# Sequence edits to a nanobody against a histidine kinase

The target was a histidine kinase from Pseudomonadota, possibly a single domain of it.

Target sequence: MNVFYLFFGDFIARKVRANVEQTRIQACFDYDSIHVCIYYLVENAAKYTRSNSDFSVSVSQSPDGLVDIRFVMESLAVKPEEQDLIFEEGFSGSNAIDAKLNGAGLGLYLARSMARINYGNLNVLAGPPFRYSQYARNTFVLTLPGK

Starting nanobody (both chains numbered sequentially): QVQLVESGGGLVQAGGSLRLSCAASGRTSSIERMGWFRQAQGKEREFVATILFSGDITYYTNSVKGRFTISRDDATNTVYLQMNSLKPEDTAIYYCAAVALDSPSGGGGGKIYDYWGQGTQVTVSS

Backbone model:
């Protein structure tokens, strides 16, 4: 947990207010690959996050013993039909393309790949766009086995 | 909303096999994972097995590893629990459950299984 605070410092200082939950919940993962997963997830967030918005990280454990790390942000809306596609190699969301913010389409693909080699997954819950806005409340969920 | 309907329960002799099915209907595109829980008489409901829809990654409680297999058919939104080498200790009501990312608690409640079937009885006689 303490490593997440160090990693987020540089990214979050770009005018996104961070709120990271402290927890004693334990997960089973390889540190280096999950560090890469979170790096690409947060880099993607910094690219698409609304200026002067909140970013929060919370942790919970389900009855099946799986651990979920939720990254809640205000970022470019993700169309419902694109929610799984944004994790595919080379895919960029249509709103990112329209805003000319798209890259090679690899960041979220790599993030999900790192989650999966840890026997977990990475998903997004895309909120509806805010009224008169290209932004929405998006939640990225990193799922890992618990200890 | 998601509706879950279990089937395949029944009475079987120890050492036998059963296959449980859980058909999901409604807003199934948001389902992130489905699993099976069981509750024996007088005991707390316990986790049995789950499958993550992305990648079909499976998890099992220790007492069923090697005997139970969870699988799914993404064309029909149906999840199966193949139960082999059944023991009297496996006797319980088996519940299908789902986690959906757009559930009422999904945005704020973590990975809570929000959707449950009505359960199917599995009885293993000695």
């Amino acid at each position: 947990m303490n490593v997440f605070y160090l990693f987020f410092g540089d990214f979050i200082a770009r005018k996104v207010r961070a709120n990271v939950e402290q927890t004693r919940i334990q997960a089973c993962f390889d540190y280096d690959s999950i560090h890469v997963c979170i790096y690409y997830l947060v880099e993607n967030a910094a690219k698409y996050t609304r200026s002067n918005s909140d970013f929060s990280v919370s942790v919970s454990q389900s009855p099946d013993g799986l651990v979920d790390i939720r990254f809640v942000m205000e970022s470019l809306a993700v169309k419902p039909e694109e929610q799984d596609l944004i994790f595919e190699e080379g895919f960029s969301g249509s709103n990112a393309i329209d805003a000319k913010l798209n890259g090679a389409g690899l960041g979220l693909y790599l993030a999900r790949s790192m989650a999966r080699i840890n026997y977990g997954n990475l998903n997004v819950l895309a909120g509806p766009p805010f009224r008169y806005s290209q932004y929405a409340r998006n939640t990225f969920v990193l799922t890992l086995p618990g200890k | 909303q998601v509706q879950l309907v279990e089937s395949g329960g029944g009475l079987v002799q120890a050492g036998g096999s059963l296959r449980l099915s859980c058909a999901a209907s409604g807003r199934t595109s948001s389902i992130e994972r489905m699993g099976w829980f069981r509750q024996a008489q007088g005991k707390e409901r316990e986790f049995v097995a789950t499958i993550l829809f992305s990648g079909d990654i499976t998890y099992y409680t220790n007492s069923v590893k090697g005997r139970f297999t969870i699988s799914r058919d993404d064309a029909t939104n149906t999840v199966y629990l193949q139960m082999n080498s059944l023991k009297p200790e496996d006797t319980a009501i088996y519940y299908c459950a789902a986690v959906a990312l757009d559930s009422p608690s999904g945005g704020g409640g973590g990975k809570i299984y929000d959707y449950w079937g009505q359960g199917t009885q599995v009885t293993v006689s000695s």

Every structure and binding outcome below was predicted from a model of the interface, and none was measured.

## Trial 1: T50L and D102N

T50L with D102N was predicted to be a setback relative to the starting design. Binder T50, in CDR2, had only grazed target D64 and L66, and binder D102, in CDR3, had grazed target L125. The variant could not be placed on the target with confidence. Such faint contacts did not explain the result, and the starting design remained the current lead.

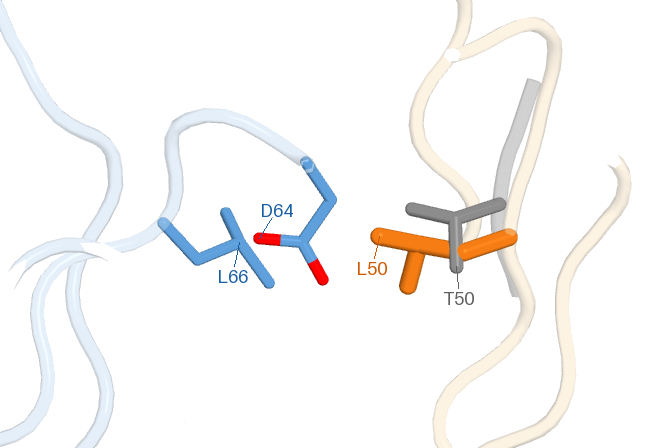
T50L near target D64 and L66, with the old side chain in gray, the new one in orange and target residues in blue. These views use one predicted model apiece and draw its polar contacts as dashes; the description keeps to bonds found in a majority of the models.

## Trial 2: L101Y and Y113P

According to the prediction, the variant with L101Y and Y113P, both in CDR3, bound worse than the current lead. Binder L101 had rested against target strand residues N123 and L125, while binder Y113 had packed against and hydrogen-bonded to target loop residue D64. No reliable pose emerged. A bulky ring at 101 or a proline-constrained backbone at 113 could have been responsible, and both edits were dropped.

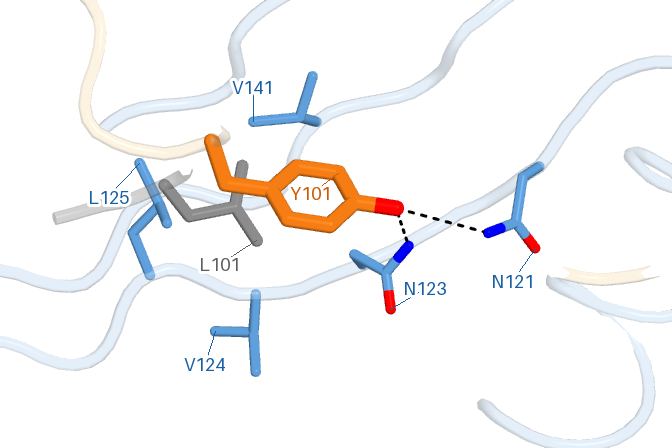
L101Y beside target N121, N123, V124, L125 and V141.

## Trial 3: L101I and I112A

In the L101I and I112A variant, predicted recognition of the target was far better. Binder I101 lay against target L125, where leucine had reached both N123 and L125. Further along CDR3, I112 had brushed target S62, and alanine made no lasting contact. Binder S54 also gained a hydrogen bond to target helix residue R112.

These modest changes did not readily account for so large a gain. The β-branched isoleucine or the smaller alanine may have helped CDR3 settle, but their effects could not be separated. The variant became the current lead.

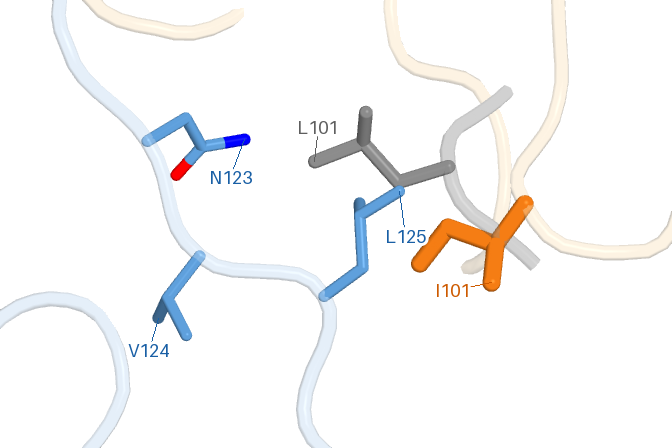
L101I beside target N123, V124 and L125.

## Trial 4: R33Q, I57T, G109D and K111H

With R33Q, I57T, G109D and K111H, the binder ended up with far worse predicted binding and no dependable pose. Binder R33, in CDR1, had formed salt bridges with target D64 and D68, hydrogen-bonded to S62 and packed against L66. Binder I57 and K111 had leaned on target N121 and S60, respectively, while G109 had no steady partner. Neutral glutamine cannot form salt bridges, which made R33Q a plausible but unproven cause. None of the edits was kept.

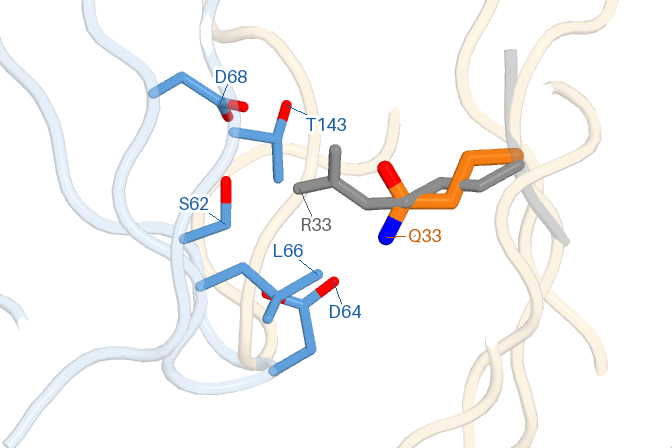
R33Q laid onto the earlier pose, with target S62, D64, L66 and D68.

## Trial 5: L52S

Modelled binding with L52S worsened sharply. Binder L52, in CDR2, had made only glancing contact with target L66 and N121, yet the serine variant could not be confidently positioned. The contacts alone did not explain this. Leucine's nonpolar bulk may have supported the shape of CDR2 in a way that a small polar side chain could not, and leucine was retained.

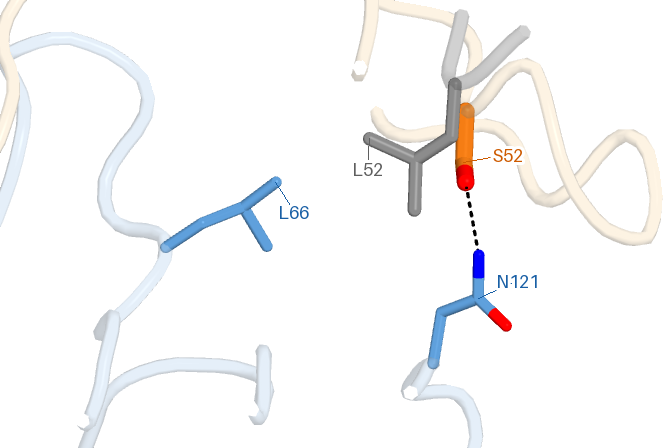
L52S near target L66 and N121.

## Trial 6: Y113M

Y113M was predicted to be a large improvement. Methionine gave up the tyrosine's hydrogen bond to target D64 but packed against both P63 and D64. The pose shifted, bringing binder S30 against target L125, binder F37 against target D64, and binder E32 into a hydrogen bond with target T143. A flexible nonpolar side chain appeared to fit this target loop better than a rigid ring, and the old hydrogen bond was dispensable. Y113M joined the current lead.

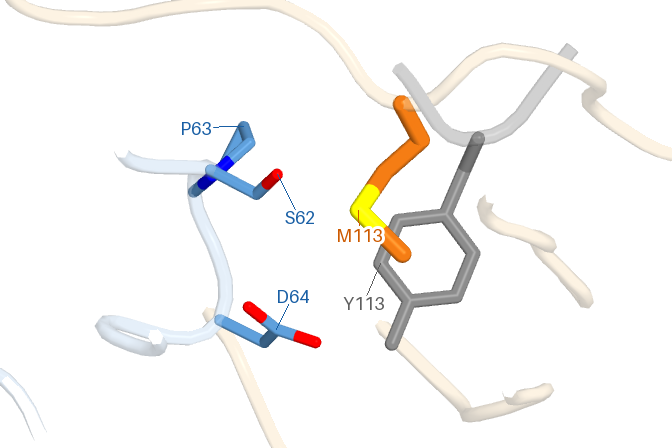
Y113M beside target S62, P63 and D64.

## Trial 7: E32P, R33G, Y59H and S103P

According to the prediction, the E32P, R33G, Y59H and S103P variant bound far worse than the current lead. It had no trustworthy pose. The CDR1 edits removed the side chains that had bonded to target T143, S62, D64 and D68. Binder Y59, in CDR2, had packed against target L66 and hydrogen-bonded to the backbone of Y119, while binder S103 had skimmed target R70. Lost salt bridges and new prolines could each have contributed, and the set was discarded.

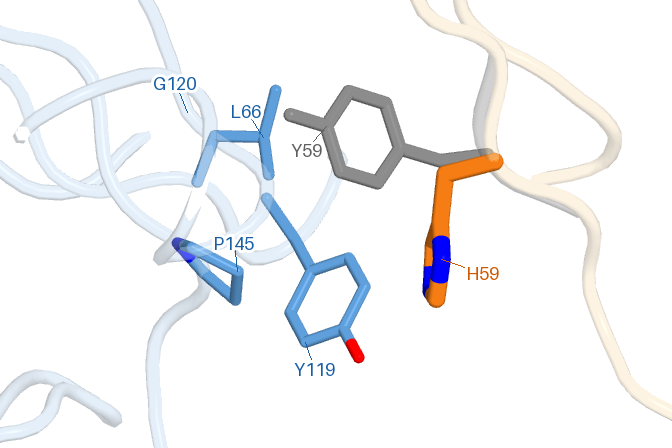
Y59H laid onto the earlier pose, with target L66, Y119, G120 and P145.

## Trial 8: E32R, L52Y, A100Q and S103E

In the E32R, L52Y, A100Q and S103E variant, computed recognition of the target was much poorer, with no convincing pose. Binder E32 had bonded to target T143 while lying close to the like-charged D68. Binder L52 had packed against target N121, and target R70 had bonded to the backbone of binder A100 and lightly touched S103. Any benefit of reversing the charge at 32 may have been outweighed by crowding, since every replacement was larger. The current lead stood.

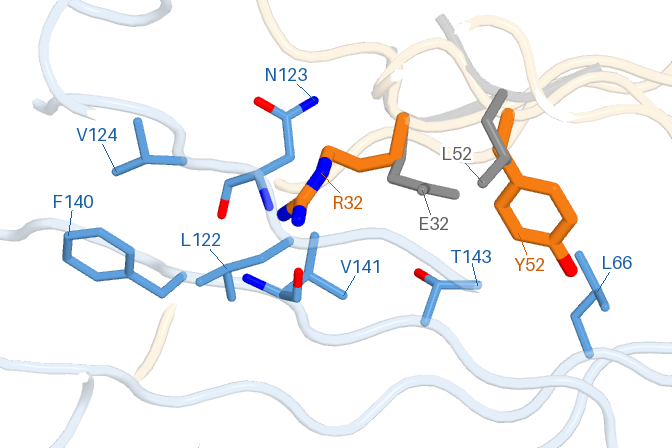
L52Y and E32R laid onto the earlier pose, with target residues including L66, N123, V141 and T143.

## Trial 9: S103R and G109P

With S103R and G109P, the binder was expected to bind about as well as before. Both CDR3 positions had been marginal contacts. Binder R103 now hydrogen-bonded to target S62 and lay against R70, bringing positive charges together, while binder P109 packed against target I25. Binder G110 gained a backbone hydrogen bond with target Q61, but K111 lost its packing against target S60. Gains and costs seemed to cancel, and neither edit was carried forward.

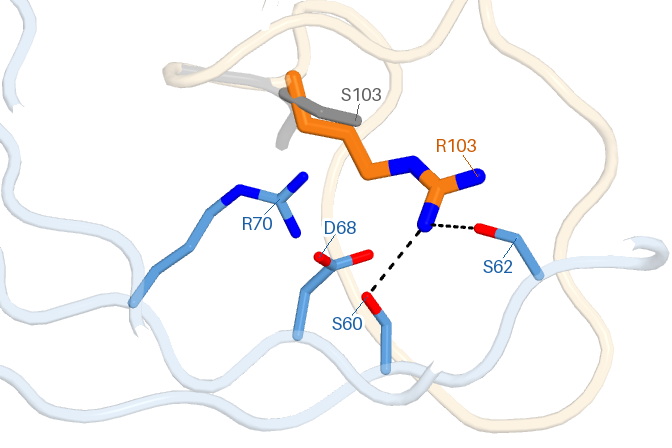
S103R among target S60, S62, D68 and R70.

## Trial 10: R33F, S54G, V99H and G110P

Predicted binding with R33F, S54G, V99H and G110P worsened greatly, and no pose was reliable. Phenylalanine could not reproduce the salt bridges from binder R33 to target D64 and D68. Glycine lacked the hydroxyl through which binder S54 had bonded to target R112, R116 and N121. Binder V99 and G110 had scarcely met the target, so the polar losses offered the simplest explanation, although no edit was isolated. The current lead was unchanged.

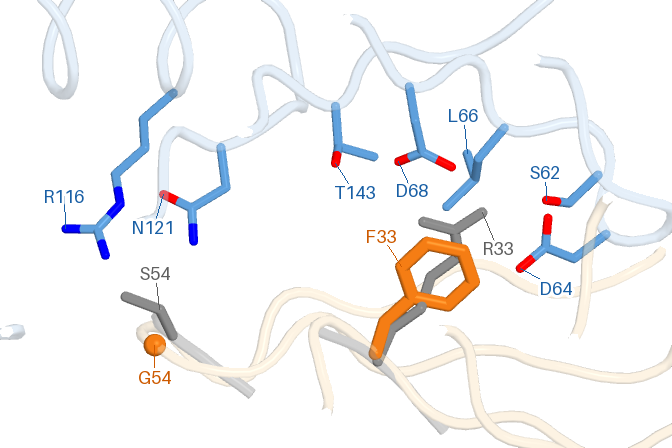
R33F and S54G laid onto the earlier pose, with target residues including D64, D68, R116 and N121.

## Trial 11: E32N, F53W, S54N and G107S

The combination of E32N, F53W, S54N and G107S was predicted to be an improvement. Binder N32 kept the hydrogen bond to target T143, added one to N123 and packed against V141, without placing a negative charge near D68. In CDR2, the W53 backbone bonded to target N121 and N123, whereas F53 had made no steady contact. Binder N54 lost serine's side-chain bonds to target R112, R116 and N121, but reached N123 with its side chain and R116 and N121 with its backbone. Binder L52 gained packing against target T143, while position 107 stayed peripheral.

Relief of charge repulsion and the new bonds around target N123 may both have helped. All four edits entered the current lead.

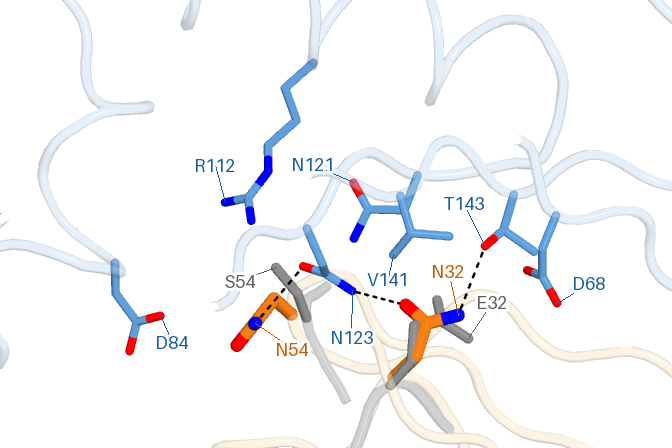
S54N and E32N with target residues including D68, R112, N121, N123, V141 and T143.

## Trial 12: I101Y and S107Y

According to the prediction, the I101Y and S107Y variant bound worse than the current lead. Binder I101 had by then packed across target N123, V124, L125, T139 and V141. Tyrosine kept most of this patch and the backbone bond to target R70, but lost T139, and binder Y107 found no steady partner. In CDR1, S30 lost its packing against target L125, and N32 lost its bond to target N123 and its packing against V141. The ring at 101 may have nudged CDR1 aside. Neither edit was kept.

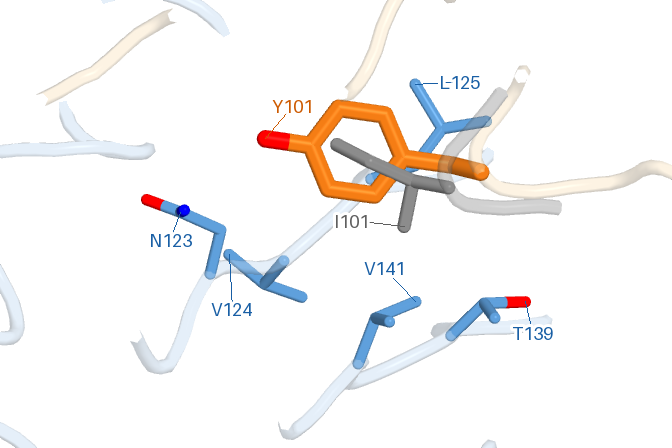
I101Y against target N123, V124, L125, T139 and V141.

## Trial 13: R33N and I101P

In the R33N and I101P variant, modelled recognition was far poorer, and no credible pose was found. Asparagine lacked the charge and reach that binder R33 had offered target D64 and D68. Proline at 101 restricted a backbone that had bonded to target R70, and probably could not cover the strand surface as isoleucine had. Either change might have sufficed, and both were dropped.

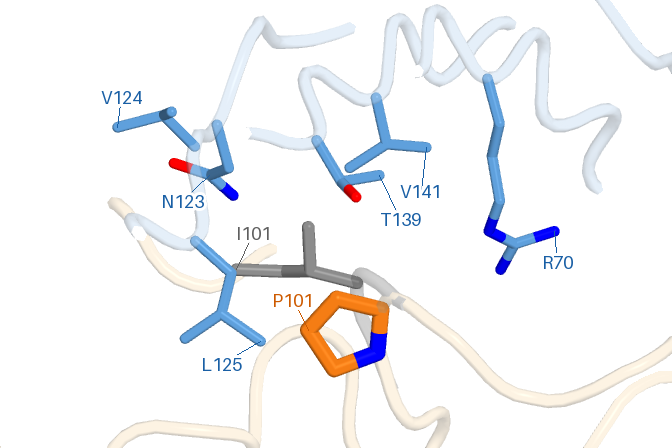
I101P laid onto the earlier pose, with target R70, N123, V124, L125, T139 and V141.

## Trial 14: R33M and S103L

With R33M and S103L, the binder ended up with much weaker predicted binding and an uncertain pose. Methionine offered much of arginine's length but no charge to pair with target D64 and D68. Binder S103 had only brushed target R70 and had tolerated arginine in trial 9, so R33M was the likelier cause. The current lead stayed in place.

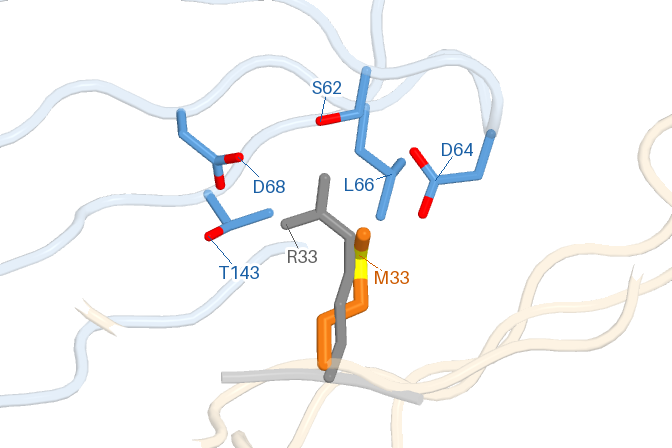
R33M laid onto the earlier pose, with target S62, D64, L66 and D68.

## Trial 15: S29G, N32D, N54I and S103A

Computed binding with S29G, N32D, N54I and S103A worsened. Binder D32 still bonded to target N123 and T143, but lost packing against V141 and returned a negative charge to the vicinity of D68. Binder I54 kept only the backbone bond to target N121. Nearby, binder L52 lost its packing against target G120 and T143, and W53 lost its bond to target N121. Positions 29 and 103 remained marginal, so repulsion at 32 and a looser CDR2 were the likelier causes. The edits were discarded.

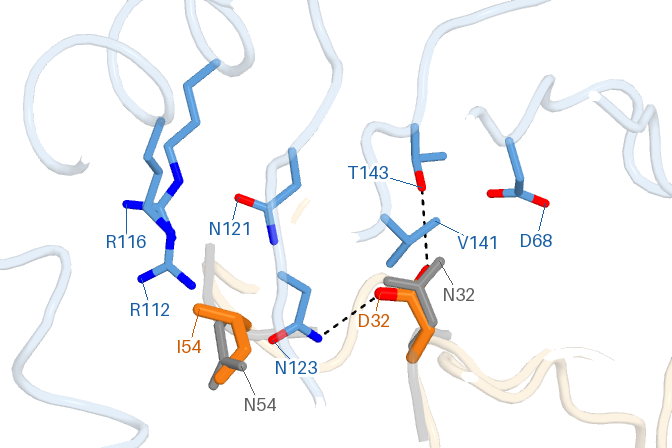
N54I and N32D with target residues including D68, R116, N121, N123 and T143.

## Trial 16: G110Q

G110Q was predicted to make little difference. Glutamine turned a faint CDR3 contact with target Q61 into a hydrogen bond. Binder T50 exchanged packing for a hydrogen bond at target D64, and binder Y59 gained packing against target P145. However, binder I57 and D102 lost their packing against target N121 and T139, respectively. The changes apparently offset one another, and the edit was not adopted.

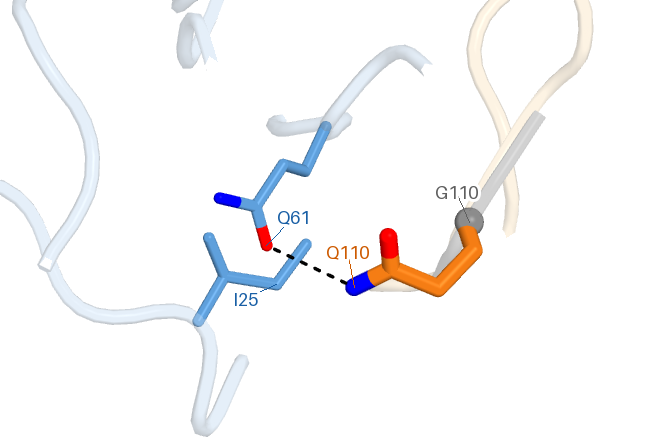
G110Q near target I25 and Q61.

## Best design and target preferences

The best design came from trial 11 and was predicted to bind far better than the start, with a confidently modelled interface. It carried E32N, F53W, S54N, L101I, G107S, I112A and Y113M.

Final sequence: QVQLVESGGGLVQAGGSLRLSCAASGRTSSINRMGWFRQAQGKEREFVATILWNGDITYYTNSVKGRFTISRDDATNTVYLQMNSLKPEDTAIYYCAAVAIDSPSGSGGGKAMDYWGQGTQVTVSS

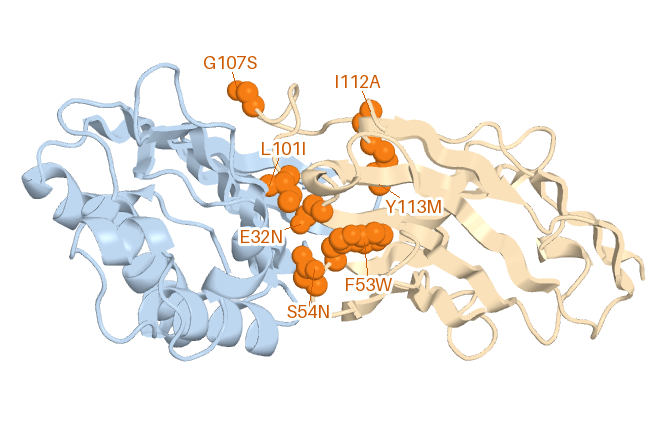
The whole final complex, with the target in pale blue, the binder in pale orange and side chains that differ from the start as orange spheres.

At the target's acidic D64 and D68, the predictions favored arginine at binder position 33. Every variant that replaced it fared far worse, although each carried other edits. They also favored flexible, nonpolar methionine at 113 against target P63 and D64, and leucine over serine at 52 near target N121. Both of these preferences rested on single edits.

Along the target strands around N123, L125 and V141, the evidence came from combined edits. There the predictions favored isoleucine at binder 101, a neutral amide at 32 and a small hydrogen-bonding side chain at 54. They weighed against tyrosine or proline at 101, an acid at 32 beside target D68, and glycine or isoleucine at 54. Added contacts from binder positions 103, 109 and 110 brought no predicted gain.